# Side-chain preferences of a nanobody against a spore coat protein U domain

The target is a spore coat protein U domain-containing protein from Chitinophagaceae.

Target sequence: MKKVLLAAFALIATYGIADANVMTVQNLTACTYTLSTSTGQILTAPPGLSTFTSTGSLHFVATKVVYNFGVFPETTLGVGLGSPYANTMGQTTPPCLVGTTYYTGSWSQASPTANATLVIF

Starting nanobody, numbered sequentially along the chain: QLQLVESGGGLVQAGGSMRLSCAASGSISGYNMGWHRQAPGKQRELVAAIDGDSTLYDDSVKGRFTISRDNTKNTVYLQMNSLKVEDTAVYYCARGDPSAPLLWDYWGQGTQVTVSS

A model of the two together, with the target as the first chain:
């Protein structure tokens, strides 16, 4: 509770003046997703490769990967440092998925200020 | 579904002050609460966050903005002082689970703040 938030805030505060980081997104599905990131950014990830740069004094360290953002029912997962792997099994299947009923997110990042890679498959 | 409603925005002169409120339809106790903003032509970004007594601020607002909460009213506040034209944006309130810090589950519809010089 407080320990988790304090640790996260302390890490962010320590690196808050550092240069922006880049999140590279490899979307291997046929769906377009909304990314609701740790920086507060709301980004669009179409199929294929996308790159995004963090804004403000925060870095990309996590994101939600959302299908039908703001439209019920949403399908969503969260990944980042500390929770690098997740899937949407058991949720509403996006109609753009081929050969599967869920999508998976995989987050790779060396440190809270390093560039990050998100793979969606 | 939890609803968040921002209020208190409007037009203010540079150097002025404004207080935003975010009323939640359910409990905010034990959750991360945050204010975000989206300026014209820019992406939405975190401005301030609060979890219990711990706070985090974007460097561009440190010393000028203060986030606070009243758990008995399920309300979060953003006190904005020494406002600059660059602070012009739509301000959004959000709530997140503390187990996934800085990931936000619920968003408000936003309130416009316009700072004129």
């Amino acid at each position: 509770m407080k320990k988790v938030l304090l640790a996260a805030f302390a890490l962010i505060a320590t690196y808050g003046i550092a240069d922006a980081n880049v999140m590279t997104v490899q979307n291997l599905t046929a769906c377009t997703y909304t990314l609701s990131t740790s920086t507060g950014q709301i980004l669009t990830a179409p199929p294929g490769l996308s790159t995004f740069t963090s804004t403000g004094s925060l870095h990309f360290v996590a994101t939600k990967v959302v299908y039908n953002f703001g439209v019920f029912p949403e399908t969503t997962l969260g990944v980042g440092l500390g929770s690098p792997y997740a899937n949407t099994m058991g949720q509403t299947t996006p109609p753009c998925l081929v050969g599967t009923t869920y999508y998976t997110g995989s987050w790779s990042q060396a440190s809270p200020t390093a560039n990050a890679t998100l793979v969606i498959f | 579904q939890l609803q968040l409603v921002e209020s208190g925005g409007g037009l203010v002169q540079a150097g002025g002050s404004m207080r935003l409120s975010c009323a939640a339809s359910g409990s905010i106790s034990g959750y991360n609460m945050g204010w975000h903003r989206q300026a014209p032509g820019k992406q939405r970004e975190l401005v301030a966050a609060i979890d219990g007594d711990s706070t985090l601020y974007d460097d561009s607002v440190k010393g000028r903005f203060t986030i606070s909460r009243d758990n008995t009213k399920n309300t979060v506040y953003l006190q904005m002082n020494s406002l600059k034209v660059e602070d012009t944006a739509v301000y959004y309130c959000a709530r997140g689970d503390p187990s996934a810090p800085l990931l936000w589950d619920y968003w408000g519809q936003g309130t416009q703040v316009t700072v004129s010089s």

All structures and effects on binding are computed, so they are plausible estimates rather than measurements.

## The CDR loops and target Lys64

The first variant combines D51L in CDR2 with P101W in CDR3, replacing two residues that have no steady contact with the target. It is disfavored relative to the starting design. No reliable binding pose emerges, and the effects of the two mutations cannot be separated.

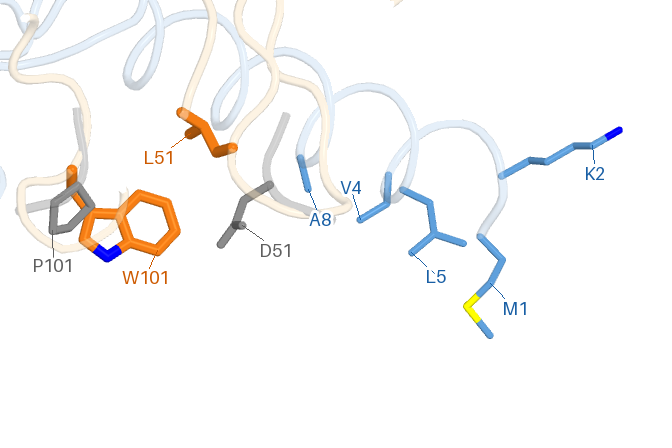
D51L and P101W near target Met1, Lys2, Val4, Leu5 and Ala8, with old side chains gray, new ones orange and target residues blue. Only one of the repeated predictions is pictured each time, with dashes for its possible hydrogen bonds; the text follows the consensus of the predictions, so the two can differ.

D105Y replaces the CDR3 aspartate that forms a salt bridge with target Lys64. The modelled interface deteriorates sharply, and the nanobody can no longer be placed with confidence. Tyrosine is neutral and bulky, so it probably cannot stand in for a carboxylate beside the lysine.

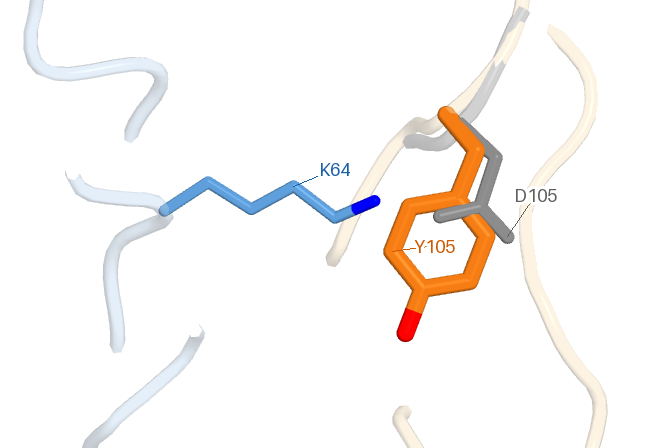
D105Y laid onto the earlier pose, with target Lys64.

D105R puts a positive charge in place of the same partner of target Lys64. This variant is expected to be a much weaker binder than the starting design. Its pose is uncertain, but losing the salt bridge would explain both substitutions, and arginine may add repulsion.

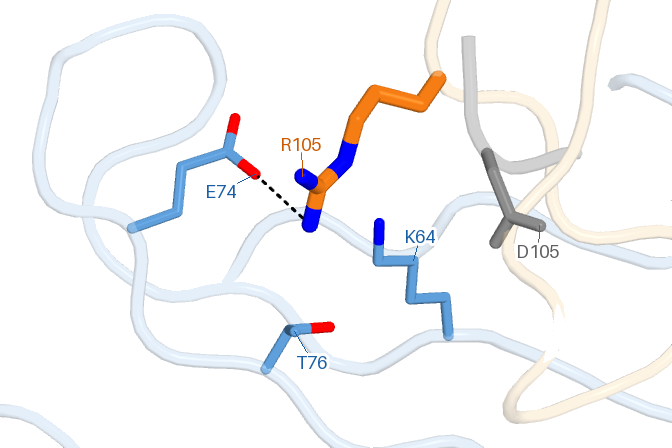
D105R with target Lys64, Glu74 and Thr76.

N32A in CDR1 and P101Y in CDR3 together alter two positions without stable target contacts. The calculation strongly disfavors the pair, leaving the starting design as the running best. There is no dependable pose, and the original contacts do not explain the loss.

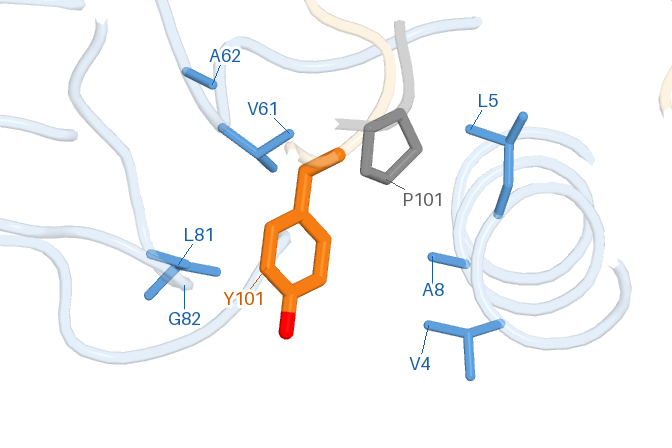
P101Y with nearby target residues including Val61, Ala62 and Leu81.

## CDR3 and the surface around target Ser38, Ala62 and Ser83

S99K and A100I change neighboring CDR3 residues, neither of which touches the target consistently. The modelled interface improves greatly, and both mutations are carried forward in the new running best. Ile100 packs against target Ser83, while Lys99 finds no steady partner. The framework also gains contacts: Gln43 meets target Thr55, Arg44 hydrogen-bonds to the backbone of target Gly40, and Leu46 rests on target Thr39. The longer hydrophobic side chain at position 100 may help seat the nanobody, although this variant alone cannot apportion the credit.

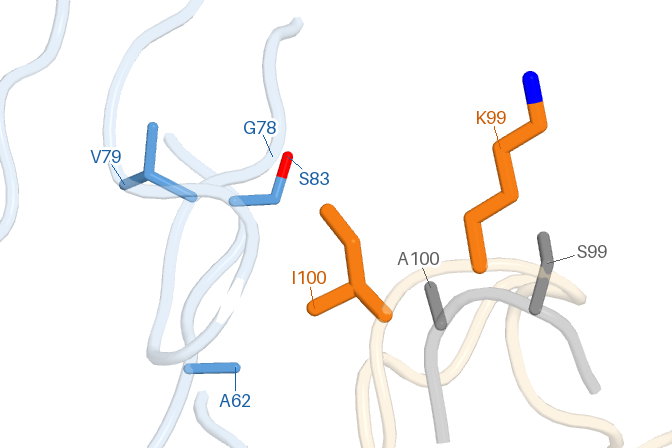
S99K and A100I with target Ala62, Gly78, Val79 and Ser83.

L102T shortens a leucine that lies against target Ser38 and Val61. The prediction is for much weaker binding than in the running best. Thr102 keeps target Val61 but exchanges Ser38 for Ile12. The newly gained framework contacts disappear, while CDR1 and CDR2 reach target Phe9 and Leu6. A smaller, more polar side chain may fit this site poorly and let the nanobody shift toward the target's N-terminal segment.

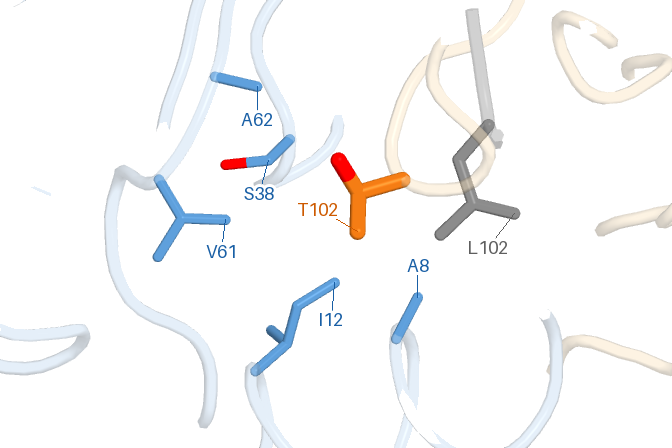
L102T with target Ala8, Ile12, Ser38, Val61 and Ala62.

Binder Trp104 packs against target Ser38 and hydrogen-bonds to its backbone, and W104K substitutes a flexible, charged chain. The variant is heavily disfavored. Lys104 only grazes target Ser36 and Lys64, and the framework loses contact with target Gly40 and Thr55. Binder Asp97 gains a salt bridge to target Lys64 and binder Trp107 meets target Phe69, but these apparently cannot make up for the indole's packing and hydrogen bond.

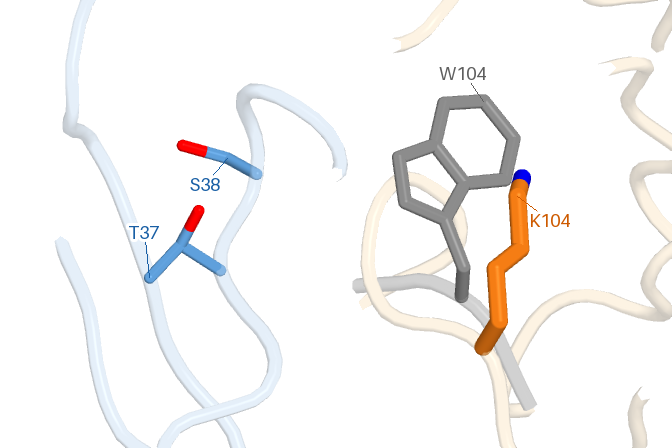
W104K with target Thr37 and Ser38.

L103F places an aromatic ring where leucine nestles among target Ala62, Thr63, Lys64 and Gly78. The modelled interface deteriorates markedly, with no trustworthy pose remaining. This patch of strands probably selects for shape, so that hydrophobicity alone is insufficient.

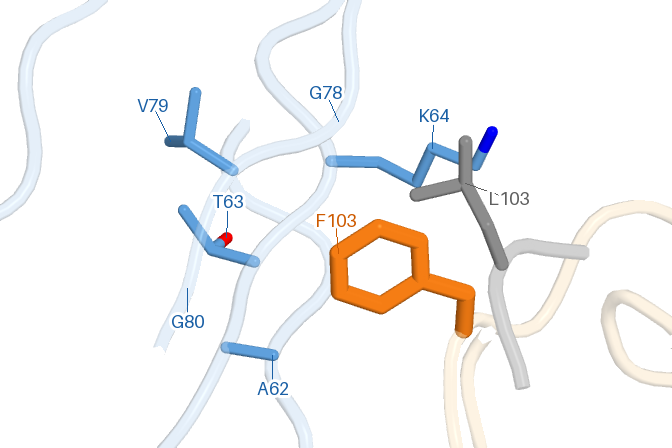
L103F with target Ala62 to Lys64 and Gly78 to Gly80.

## CDR2 and the target loop at Ser57

Binder Asp58 hydrogen-bonds to both the side chain and the backbone of target Ser57. With D58Y, the nanobody is expected to bind far more weakly than the running best. Its placement becomes uncertain, plausibly because a large ring cannot reproduce the bonds of a compact carboxylate.

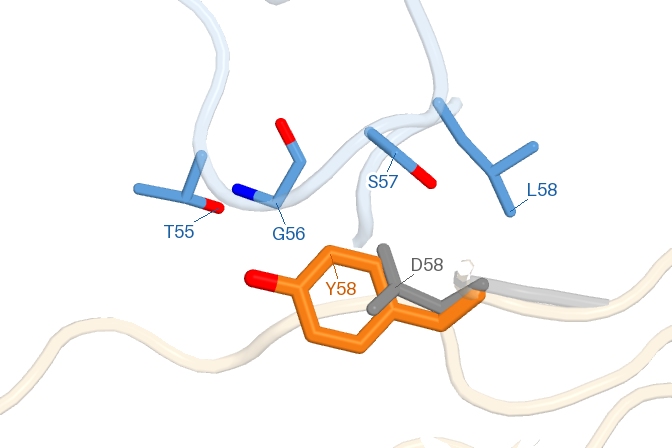
D58Y laid onto the earlier pose, with target Thr55 to Leu58.

D58M and W104D jointly replace the binder's hydrogen-bonding partners for target Ser57 and Ser38. The calculation disfavors this variant by a wide margin and settles on no convincing pose. Two anchors are probably lost at once, though the share of each is unknown.

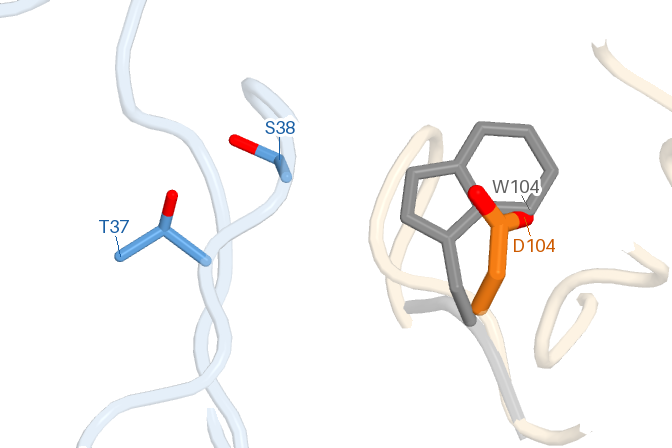
W104D laid onto the earlier pose, with target Thr37 and Ser38.

D58L exchanges the aspartate bonded to target Ser57 for a nonpolar residue of similar shape. The result is a weaker predicted binder. The new leucine packs against target Leu58, and binder Asp59 gains a hydrogen bond to target Ser57. Binder Asn32 and Pro101 reach target Phe9 and Ile12, respectively, while binder Gln43 leaves target Thr55. Hydrophobic packing seems to repay only part of the cost of losing the aspartate's hydrogen bonds.

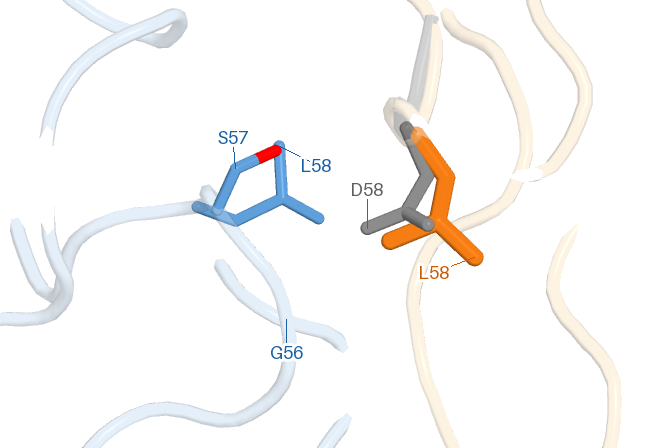
D58L with target Gly56, Ser57 and Leu58, the old binder laid onto the new pose.

## CDR3 along target Val61 to Lys64

P101A and L102Y alter a proline that brushes target Val61 and Ala62 and the leucine lying on target Ser38 and Val61. The modelled interface deteriorates. Ala101 keeps the same marginal contacts, whereas Tyr102 packs only against Ser38. Losing the aliphatic contact with Val61 is a plausible cause, but removing proline may also loosen the loop.

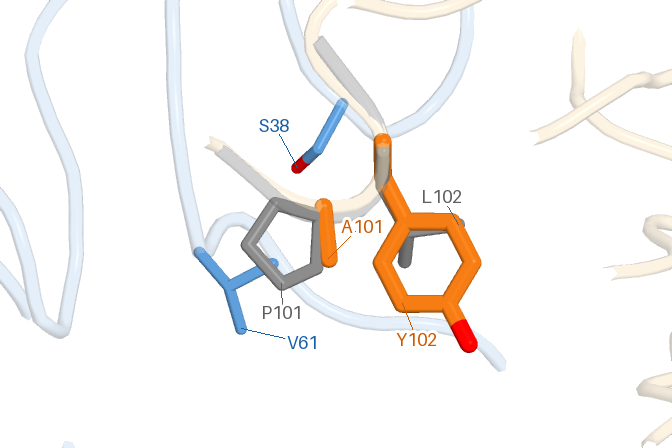
P101A and L102Y with target Ser38 and Val61.

Y57I changes a CDR2 tyrosine in light contact with target Ser57 and Leu58, and the accompanying L103I changes the leucine seated on target Ala62 to Lys64 and Gly78. Together they are strongly disfavored, and the pose is unresolved. Isoleucine branches closer to the backbone and may fit the leucine's site badly, although Y57I could also be responsible.

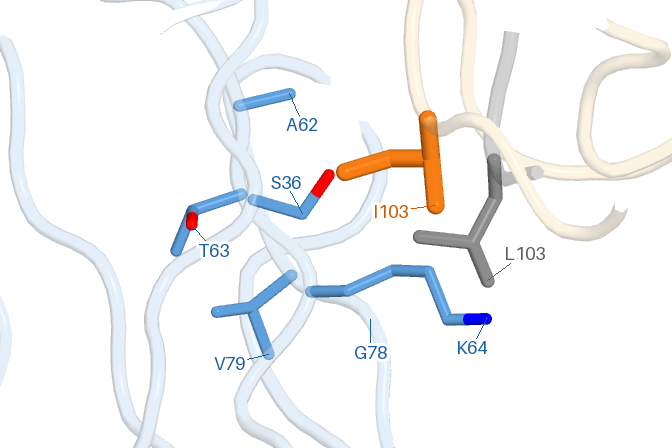
L103I with target Ser36, Ala62 to Lys64, Gly78 and Val79.

The next variant pairs L102K, at the contact with target Ser38 and Val61, with D105Y, at the salt bridge to target Lys64. Much weaker binding is expected, and no clear pose is found. D105Y was damaging alone in the starting design, so the result says little about lysine at position 102.

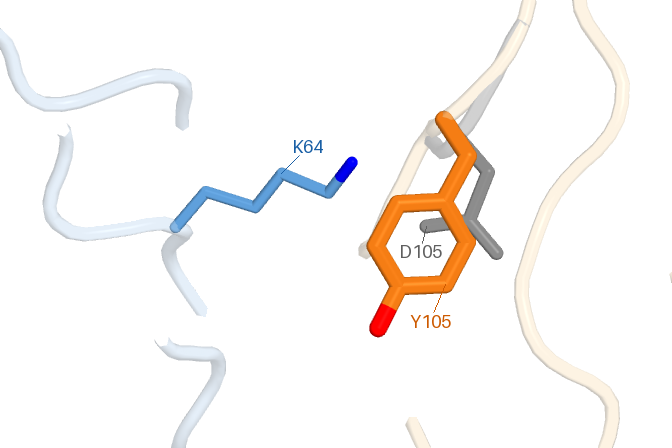
D105Y from the double mutant, laid onto the earlier pose beside target Lys64.

W104Q offers a neutral amide in place of the indole that packs against and hydrogen-bonds to target Ser38. The modelled interface becomes far poorer. Gln104 merely skims target Ser36, Thr37 and Lys64. As with W104K, binder Asp97 pairs with target Lys64 while framework contacts to target Gly40 and Thr55 vanish; here binder Asp51 also meets target Leu5. Glutamine can donate a hydrogen bond, so the result suggests that the broad, rigid ring itself matters.

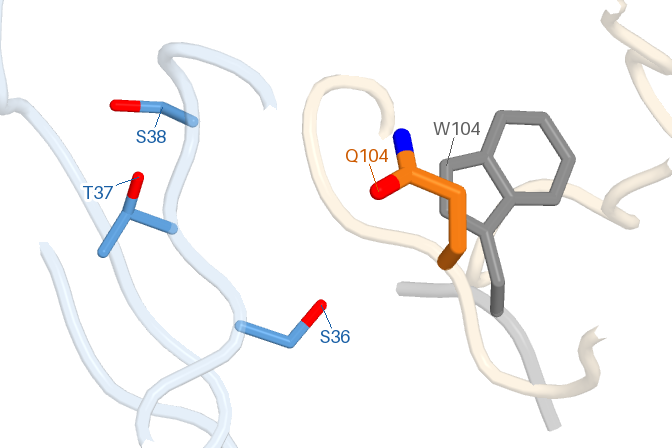
W104Q with target Ser36, Thr37 and Ser38.

L103I and D105R change two binder residues that engage target Lys64, one through packing and the other through charge. The calculation strongly disfavors the combination and gives no reliable pose. The charge reversal could account for this by itself, leaving the effect of Ile103 unsettled.

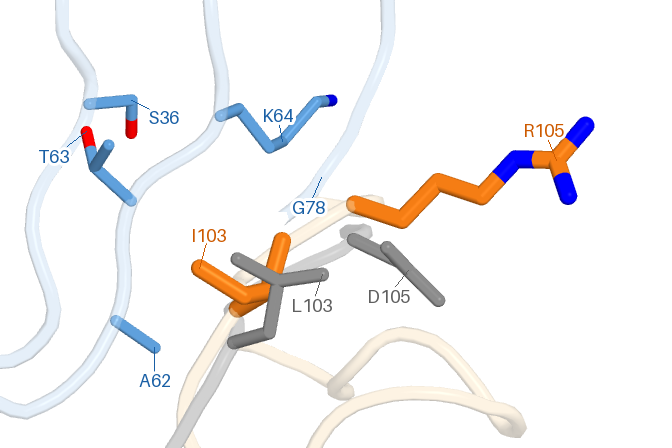
L103I and D105R with target Ser36, Ala62 to Lys64 and Gly78.

## CDR2 and the first half of CDR3

D53G and D97S remove two binder carboxylates, neither in steady contact with the target in the running best. Predicted binding is essentially unchanged, and the mutations are not retained. Gly53 and Ser97 likewise have no stable partners, which probably explains the tolerance.

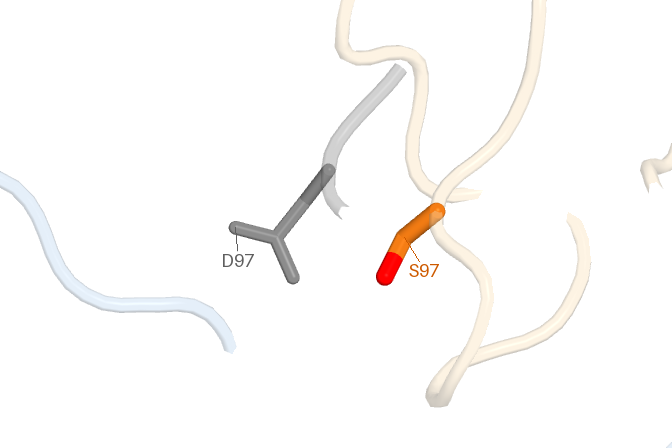
D97S, with no target residue close enough to be drawn.

P101Y, now made alone, replaces the proline lightly touching target Val61 and Ala62. It is favored by the calculation and joins the running best. Tyr101 touches the same residues just as lightly, so the contacts do not explain the gain. The earlier loss with this mutation may reflect the accompanying N32A or the absence of Lys99 and Ile100.

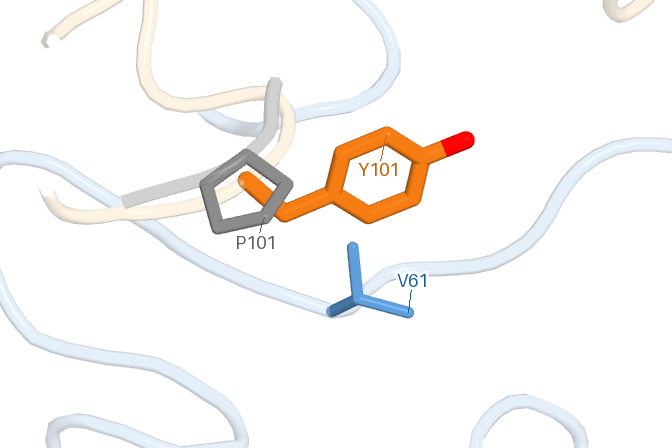
P101Y beside target Val61.

I100A restores the original alanine where isoleucine now packs against target Gly78, Val79 and Ser83. The variant is expected to be a much weaker binder, and Ile100 stays. No dependable pose survives even though Lys99 and Tyr101 remain. This isolates a contribution from the isoleucine, presumably because a methyl group cannot reach across the same surface.

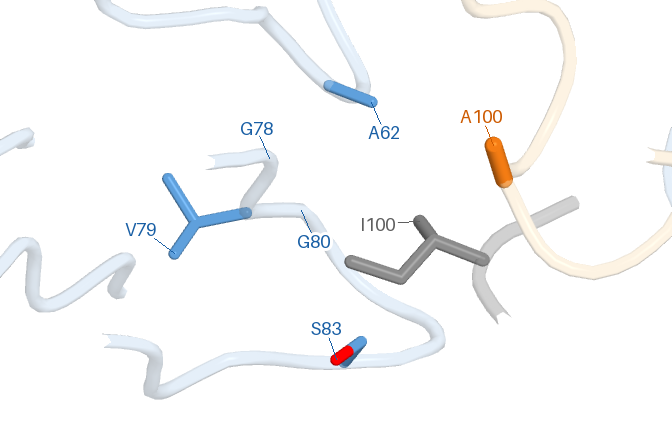
I100A with target Ala62, Gly78 to Gly80 and Ser83.

## The whole interface

The best design overall carries S99K, A100I and P101Y. Its interface is modelled with confidence, and it is predicted to bind far better than the starting nanobody.

Final sequence: QLQLVESGGGLVQAGGSMRLSCAASGSISGYNMGWHRQAPGKQRELVAAIDGDSTLYDDSVKGRFTISRDNTKNTVYLQMNSLKVEDTAVYYCARGDPKIYLLWDYWGQGTQVTVSS

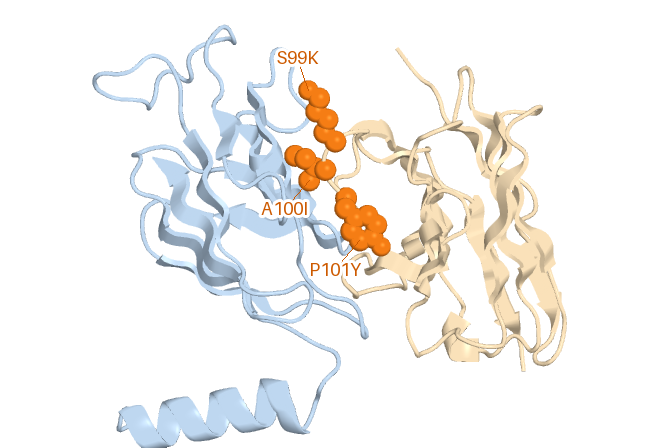
The final complex, with the target pale blue, the binder pale orange and the side chains changed by S99K, A100I and P101Y as orange spheres.

The predictions favor a binder whose CDR3 presents closely fitting hydrophobic side chains followed by a negative charge. Ile100 covers target Gly78, Val79 and Ser83, Leu102 spans target Ser38 and Val61, and Leu103 lies on target Ala62 to Lys64 and Gly78. Trp104 supplies a large ring and a hydrogen bond at target Ser38, and Asp105 pairs with target Lys64. Tyrosine is preferred to proline at position 101 in this setting, whereas the value of Lys99 is untested on its own.

Outside CDR3, the calculation prefers a short hydrogen-bond acceptor, Asp58, facing target Ser57. Binder Gln43, Arg44, Leu46, Leu56 and Asp59, none of them varied, extend the interface along target Thr39 to Gln41 and the loop from Thr55 to Leu58.

The predictions argue against shrinking Ile100, replacing Asp58 with hydrophobic residues, neutralizing or reversing Asp105, and introducing threonine at 102, phenylalanine at 103 or flexible polar chains at 104. New contacts with the target's N-terminal segment do not compensate for losing these anchors in any variant that forms them.